Student: The target is an extracellular membrane protein with a CFEM domain, from the Fusarium oxysporum species complex.

Target sequence: MQFLSLLVLLAPVASSCGDNTYRCKNPDKSTAEEQAVTTKICSSLGNGYCYCNHRAEWFCDTFGEDINKFKRSCEDQGENWYWVDC

Starting nanobody, numbered sequentially along the chain: EVQLVESGGGLVQAGGSLRLSCVASGIGANVDFMAWYRQPPGNERDWVATILLDIIVDADSVKGRFTVSRDNAKNTLYLQMNSLEPEDTATYYCWDFRKNIWGQGTLVTVSS

The two are predicted to dock like this:
């Protein structure tokens, strides 16, 4: 079944999120507003992104000192801001 | 393999405007997951703006002055830079952060 290996290579997303992948959340904000906050923090840290399949949302791929910087930056956005992992 | 090529840089007076282009070419090229970064002479690379699908965000240092846009039919990302300041002098790079591919950069020099 040679075509099965080719189908794996054509997956639409590079990889699912692994460890230390986070997104900012706020129950009072839309998904688009949460993504804008997540993307601004993630880009300012210079980090990459991954797609979290079971949440159907884009997450920041963090490592090292950026793990805590990302989490704090989510919380620093104001009341009701927090983070979730994939 | 996807390749990114920036263009549109040059010398401009303070208060002026420039429009940069980043063309993505090759099989699988798109401009849905892109960022602009800049590197001032002798300094580290700074984030300018990011597009993630319909989400557009920019750094506070360029807010209100720079606008990111794209033309999906041409696989081209744009950076419209207005009200340029000498501090905007840098080499500007586009980055496909999903594929981790960088362009070669285009130099912008803003004179006072």
């Amino acid at each position: 079944m040679q075509f099965l290996s080719l189908l794996v290579l054509l997956a639409p997303v590079a990889s699912s999120c692994g460890d230390n992948t986070y997104r900012c959340k706020n129950p009072d904000k839309s998904t688009a507003e949460e993504q804008a906050v997540t993307t601004k923090i993630c880009s300012s840290l210079g980090n990459g992104y991954c797609y979290c399949n079971h949440r159907a949302e884009w997450f920041c791929d963090t490592f090292g000192e950026d793990i805590n910087k990302f989490k704090r930056s989510c919380e620093d956005q104001g009341e009701n801001w927090y983070w979730v992992d994939c | 393999e996807v390749q990114l090529v920036e263009s549109g840089g040059g010398l401009v007076q303070a208060g002026g405007s420039l429009r940069l282009s980043c063309v993505a070419s090759g099989i699988g090229a798109n401009v849905d997951f892109m960022a602009w970064y800049r590197q001032p002479p002798g300094n580290e690379r700074d984030w300018v703006a990011t597009i993630l699908l319909d989400i557009i965000v920019d750094a506070d240092s360029v807010k209100g002055r720079f606008t990111v846009s794209r033309d999906n039919a041409k696989n081209t990302l744009y950076l419209q830079m207005n009200s340029l300041e000498p501090e905007d002098t840098a080499t500007y790079y586009c980055w496909d952060f999903r594929k981790n591919i960088w362009g070669q950069g285009t130099l912008v020099t803003v004179s006072s």

Tutor: All the structures and outcomes we discuss are computed predictions, not laboratory measurements.

Student: What happens with F33N and L53M in the nanobody?

Tutor: Predicted binding is reduced. F33, in CDR1, packs against the target's W58, which the smaller, polar asparagine only grazes. In CDR2, L53 brushes that same tryptophan, while methionine finds no steady contact. The lost ring packing is a plausible cause, though the two mutations come together. The starting design remains the current lead.

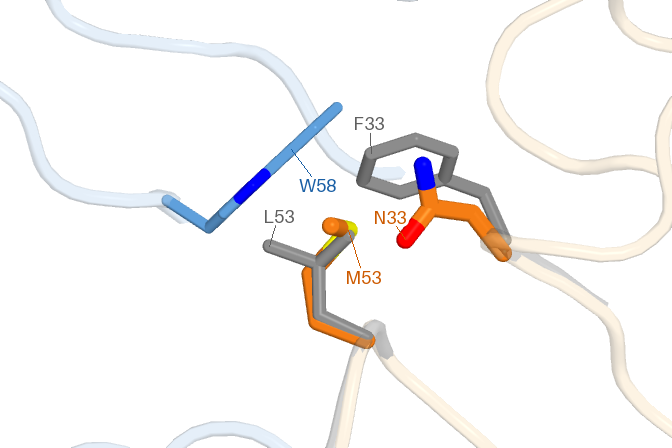
F33N and L53M near target W58, with old side chains gray, new ones orange and target residues blue. Here and below, any dashes link polar atoms that lie close in one sampled model; the text follows the consensus of the predictions, so the two can differ.

Student: How about L52V with L53F, both in CDR2?

Tutor: This candidate's predicted binding is sharply reduced. L52 normally rests against the target's Y49 and W58, and valine has a shorter reach. However, the candidate has no reliable docking position, so its contacts cannot tell us which mutation matters.

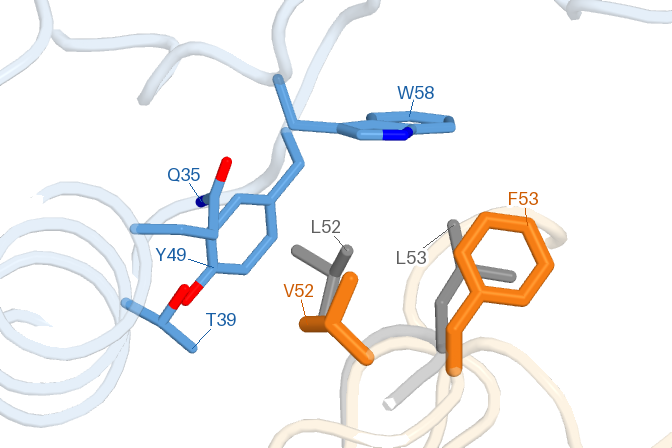
L52V and L53F with target Q35, T39, Y49 and W58.

Student: And L52V paired with D58Y?

Tutor: Again predicted binding is greatly reduced, and the placement is uncertain. Besides shortening residue 52, this replaces the nanobody's D58, a CDR2 acid lightly touching target K40, with a bulky neutral ring. L52V is common to both candidates, but neither tests it alone.

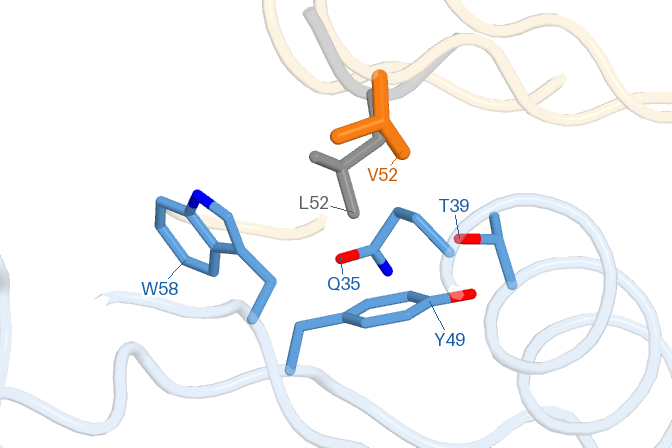
L52V with target Q35, T39, Y49 and W58.

Student: What do F33Y and D58N do?

Tutor: They reduce predicted binding. Tyrosine still lies against the target's W58, and asparagine still skims its K40, so the contacts don't explain the loss. The added hydroxyl or the missing negative charge could be responsible.

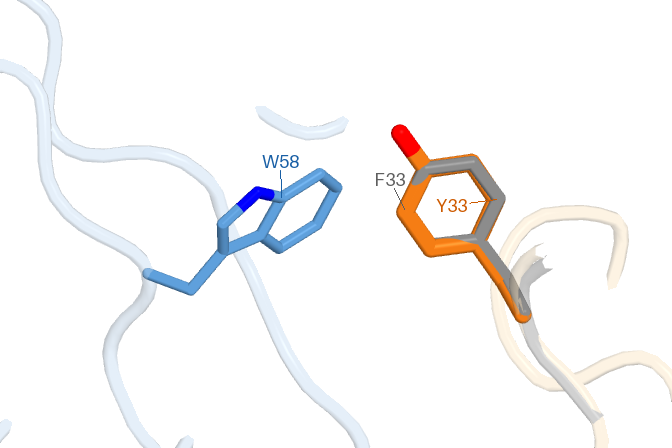
F33Y beside target W58.

Student: What about L52F and I55V?

Tutor: Predicted binding is much reduced, and the nanobody shifts on the target. F52 keeps the target's Y49 and W58 and adds Q35. In CDR2, I55 covers the target's helical A32, Q35 and A36, but valine reaches only A36. Small alanines leave room for a hydrophobic partner, and valine may be too short to fill it.

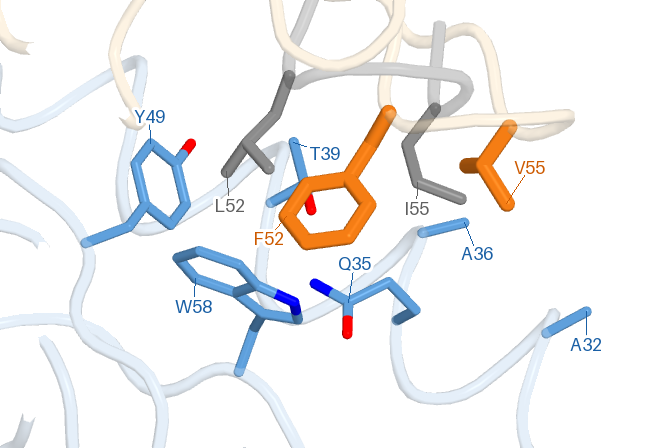
L52F and I55V with target A32, Q35, A36, T39, Y49 and W58.

Student: Suppose we combine L53F with F97P.

Tutor: Predicted binding is improved. Proline at 97, in CDR3, packs on the target's Y49 as phenylalanine did, and residue 53 still just brushes target W58. The nanobody's F33 gains contact with Y49, while its L52 loses it. Proline restricts the backbone and may help set the loop against that tyrosine, although neither mutation is isolated. This candidate becomes the current lead.

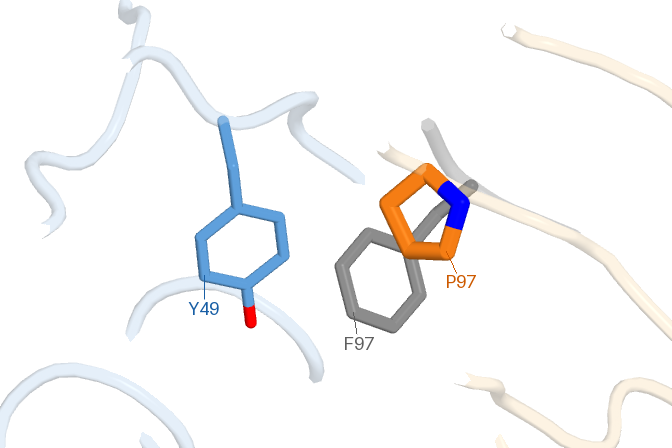
F97P beside target Y49.

Student: From that lead, what comes of F33S and R98S?

Tutor: Predicted binding is strongly reduced. Serine at 33 loses both target rings, Y49 and W58. R98, in CDR3, also lies against W58, whereas its replacement only grazes target S15. The nanobody's F53 moves onto W58, but apparently cannot make up for losing two large side chains there.

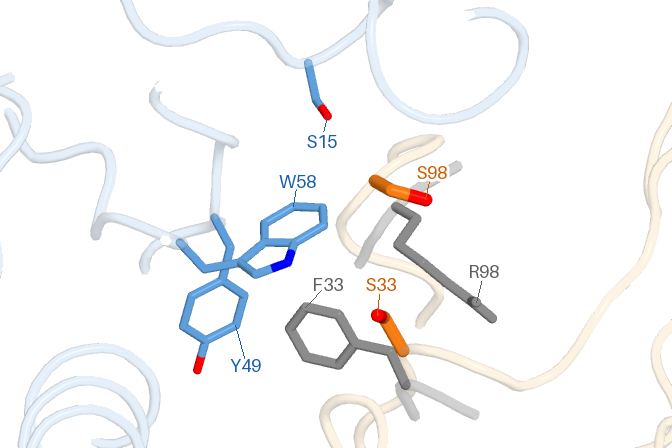
F33S and R98S with target S15, Y49 and W58.

Student: And F33Y with D58S?

Tutor: The pair leaves predicted binding greatly reduced. Y33 retains the target's Y49 and W58, and serine, like aspartate, only brushes target K40. The contacts offer no explanation, though this again combines a hydroxyl at 33 with a lost charge at 58.

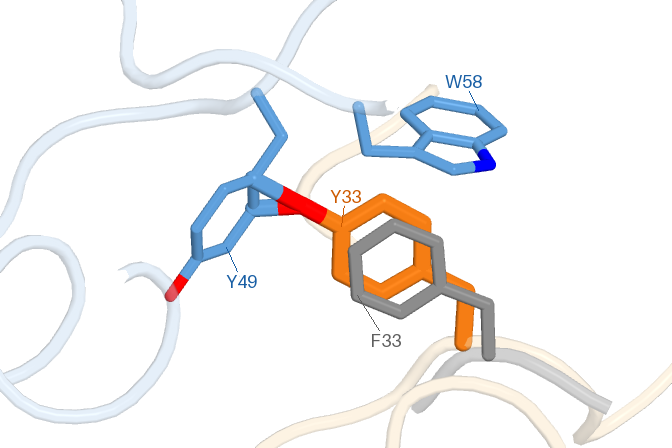
F33Y with target Y49 and W58.

Student: How does L52F fare alongside D58N?

Tutor: Predicted binding is reduced. Leucine and phenylalanine both pack on the target's Q35 and W58, so the ring gains no new partner, and the light touch on target K40 persists. Losing an acid near that lysine might weaken electrostatic attraction, but the extra bulk could also matter.

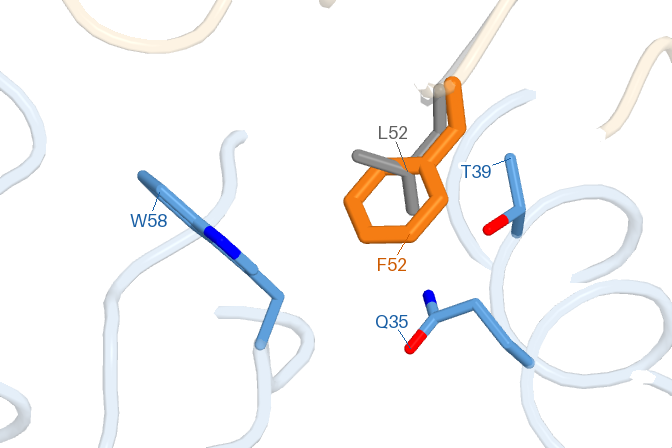
L52F with target Q35, T39 and W58.

Student: What is the effect of F33R and V57A?

Tutor: Predicted binding is severely reduced, with no dependable placement. In the current lead, F33 meets the target's two rings, and V57, in CDR2, sits against A36, T39 and K40 on the target helix. Adding a charge at one site while trimming the other probably disturbs both packing patches.

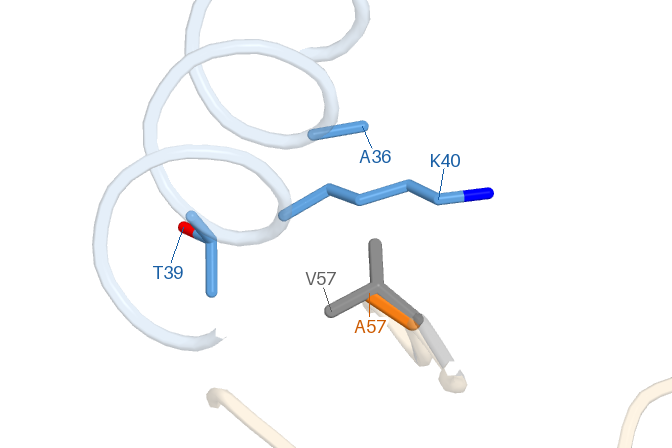
V57A with target A36, T39 and K40.

Student: What about T50S and W95F?

Tutor: They give reduced predicted binding. Serine at 50, in CDR2, keeps the hydrogen bond to target S43 but loses threonine's packing on T39. In CDR3, W95 skims the target's N47 and G48, and phenylalanine has no stable contact. Elsewhere, nanobody Y37 gains target G46, F53 gains target W58, and P97 forms a backbone hydrogen bond with target Y49. Threonine's missing methyl group may outweigh those additions.

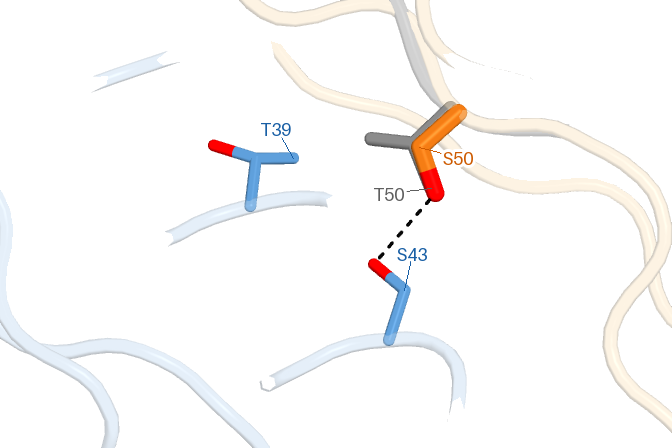
T50S with target T39 and S43.

Student: And F33Q together with I55V?

Tutor: Predicted binding is reduced by a wide margin. The complex is too uncertain to read new contacts. A polar amide replaces the ring facing target Y49 and W58, and a shorter side chain faces target Q35 and A36, so either site could suffer.

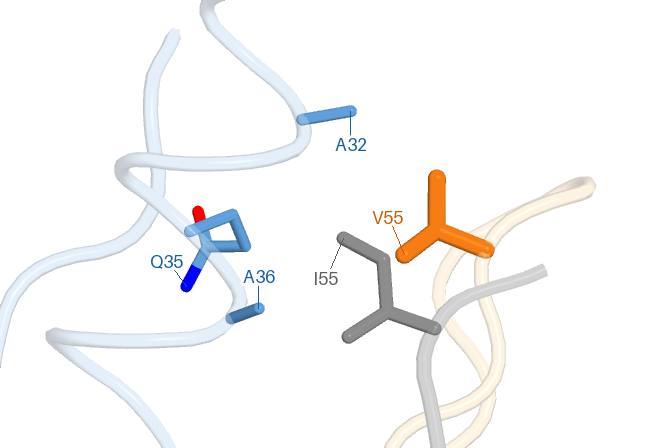
I55V with target A32, Q35 and A36.

Student: What happens with I55F and V57E?

Tutor: Here predicted binding is heavily reduced. F55 touches the target's A32 and Q35 but loses A36. E57 keeps target A36 and T39 yet loses K40, despite their opposite charges, while nanobody F53 gains target W58. I infer that this helix face suits compact aliphatic groups better than a ring and an acid.

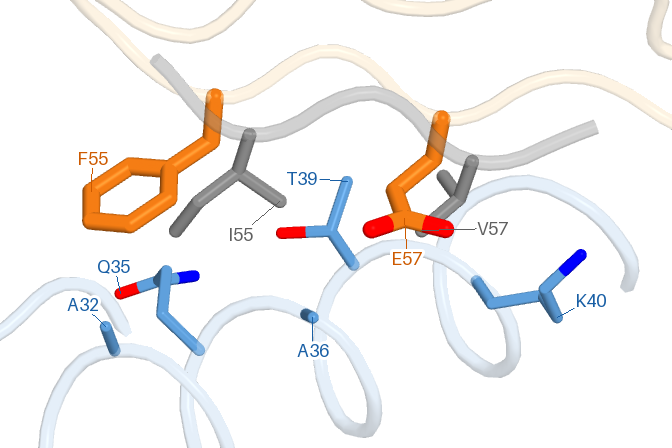
I55F and V57E with target A32, Q35, A36, T39 and K40.

Student: How do F53N and W95I turn out?

Tutor: Predicted binding is improved. F53 only brushes target W58, and W95 only brushes target N47 and G48; neither replacement makes steady contact. The nanobody's framework Y37 now packs on target G46. Shedding peripheral bulk may let it settle, but the same contact appears with T50S and W95F, so it is no guarantee. Both mutations enter the current lead.

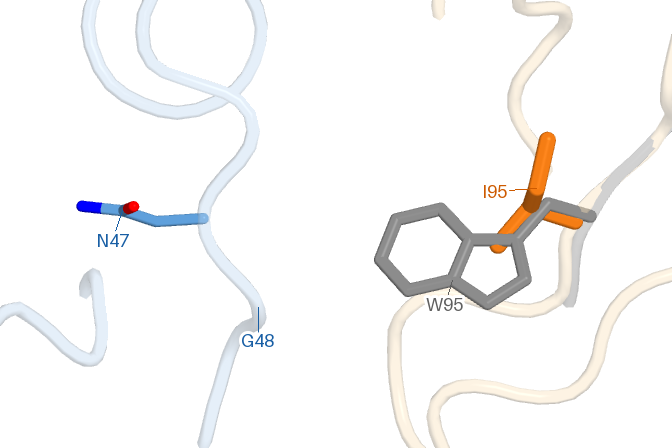
W95I with target N47 and G48.

Student: What do F33R and P97R do to that lead?

Tutor: Predicted binding is drastically reduced, and no convincing arrangement emerges. In the lead, P97 both packs on target Y49 and hydrogen-bonds to it backbone to backbone, while F33 contacts target Y49 and W58. Two long, charged side chains probably fit poorly where those rings sit.

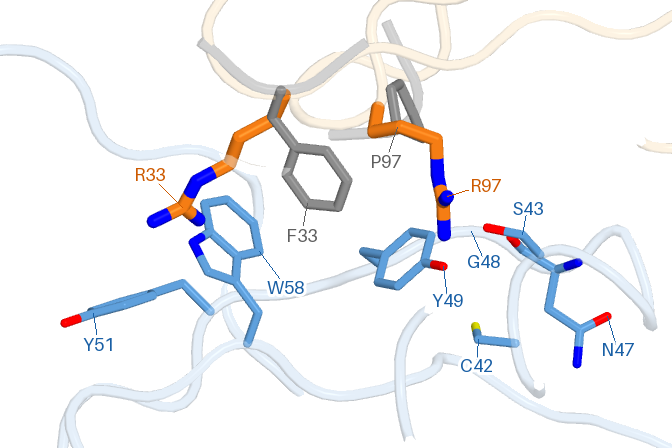
F33R and P97R with target residues including G48, Y49, Y51 and W58.

Student: What about L52V with I95V?

Tutor: This pair improves predicted binding and becomes the current lead. Leucine's packing on target Q35 and W58 gives way to light touches on Q35, T39 and W58, and residue 95 still has no steady contact. That doesn't explain the gain. L52V appears earlier in two much poorer candidates, so its partner mutations or the surrounding sequence seem to matter.

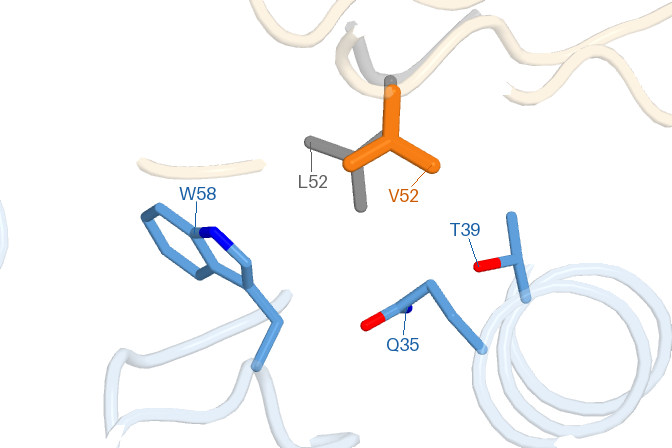
L52V with target Q35, T39 and W58.

Student: And F33Y with R98L?

Tutor: Predicted binding is greatly reduced, with no trustworthy docking position. Both original residues pack on target W58, and F33 also meets Y49. Arginine's flat, charged tip can interact favorably with a tryptophan ring, which leucine cannot imitate. Still, every candidate with F33Y fares poorly, so R98L cannot be singled out.

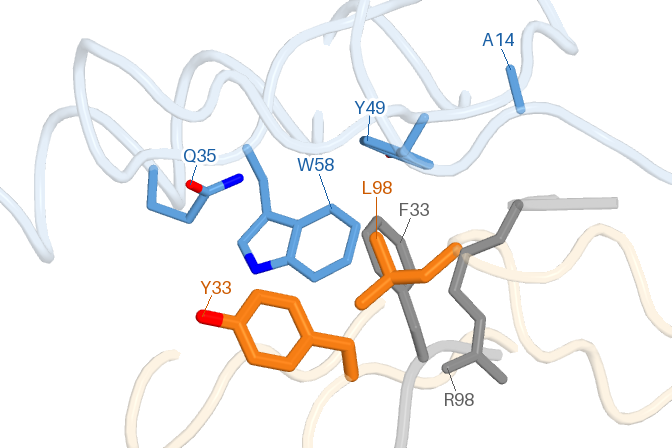
F33Y and R98L with target A14, Q35, Y49 and W58.

Student: What comes of I55T and R98K?

Tutor: Predicted binding is sharply reduced. Threonine keeps only target A36, losing A32 and Q35, while lysine still packs on target W58. Reduced coverage of the helix is the visible change, echoing I55V, though lysine may also be an imperfect substitute for arginine.

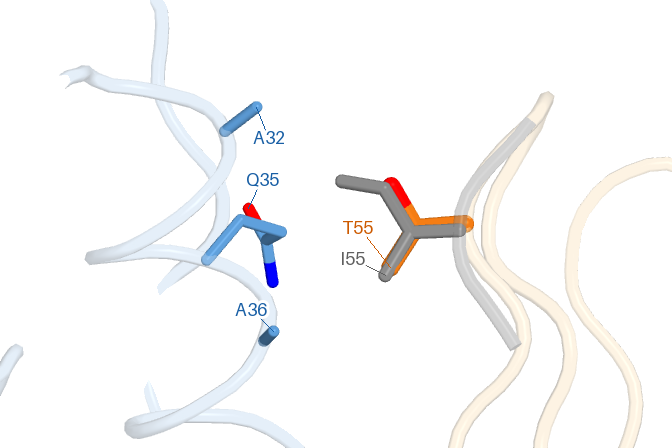
I55T with target A32, Q35 and A36.

Student: Which design is best overall?

Tutor: The current lead, carrying L52V, L53N, W95V and F97P relative to the start. Its predicted binding is greatly improved, and its interface is modelled with confidence.

Final sequence: EVQLVESGGGLVQAGGSLRLSCVASGIGANVDFMAWYRQPPGNERDWVATIVNDIIVDADSVKGRFTVSRDNAKNTLYLQMNSLEPEDTATYYCVDPRKNIWGQGTLVTVSS

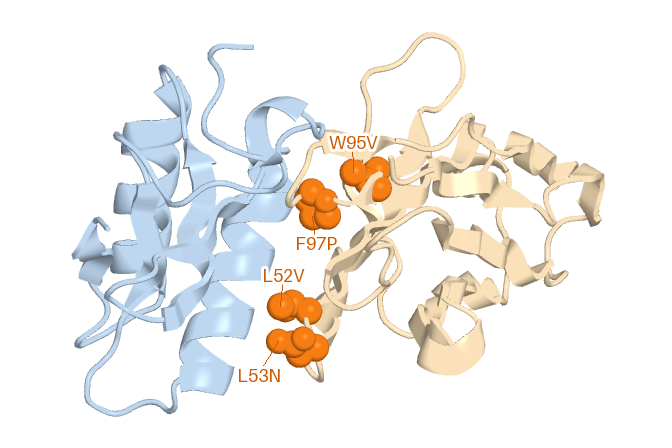
The final complex, with the target pale blue, the nanobody pale orange and side chains that differ from the start as orange spheres.

Student: So what does this target want from a binder?

Tutor: The predictions favor close packing on two patches. On the target helix, they favor medium-sized aliphatic side chains: I55 over A32, Q35 and A36, and V57 over A36, T39 and K40. The nanobody's T50 packs on T39 and hydrogen-bonds to S43. Its framework contributes too, though these positions are never varied: W47 covers K40, S43 and S44, Y37 bonds to the S43 backbone and touches G46, and D60 forms a salt bridge with K40.

At the target's aromatic Y49 and W58, the predictions favor phenylalanine at 33 against both rings, proline at 97 against Y49, and arginine at 98 against W58. Nearby, the nanobody's K99 rests on target V13. Binder positions 52, 53 and 95 make little contact in the best design and accept smaller side chains.

Because mutations always come in pairs, the cautions are inferences. The predictions argue against polar or charged replacements for the nanobody's F33, even tyrosine, against shrinking or enlarging I55, against trimming or charging V57, and against giving up T50, D58 or R98.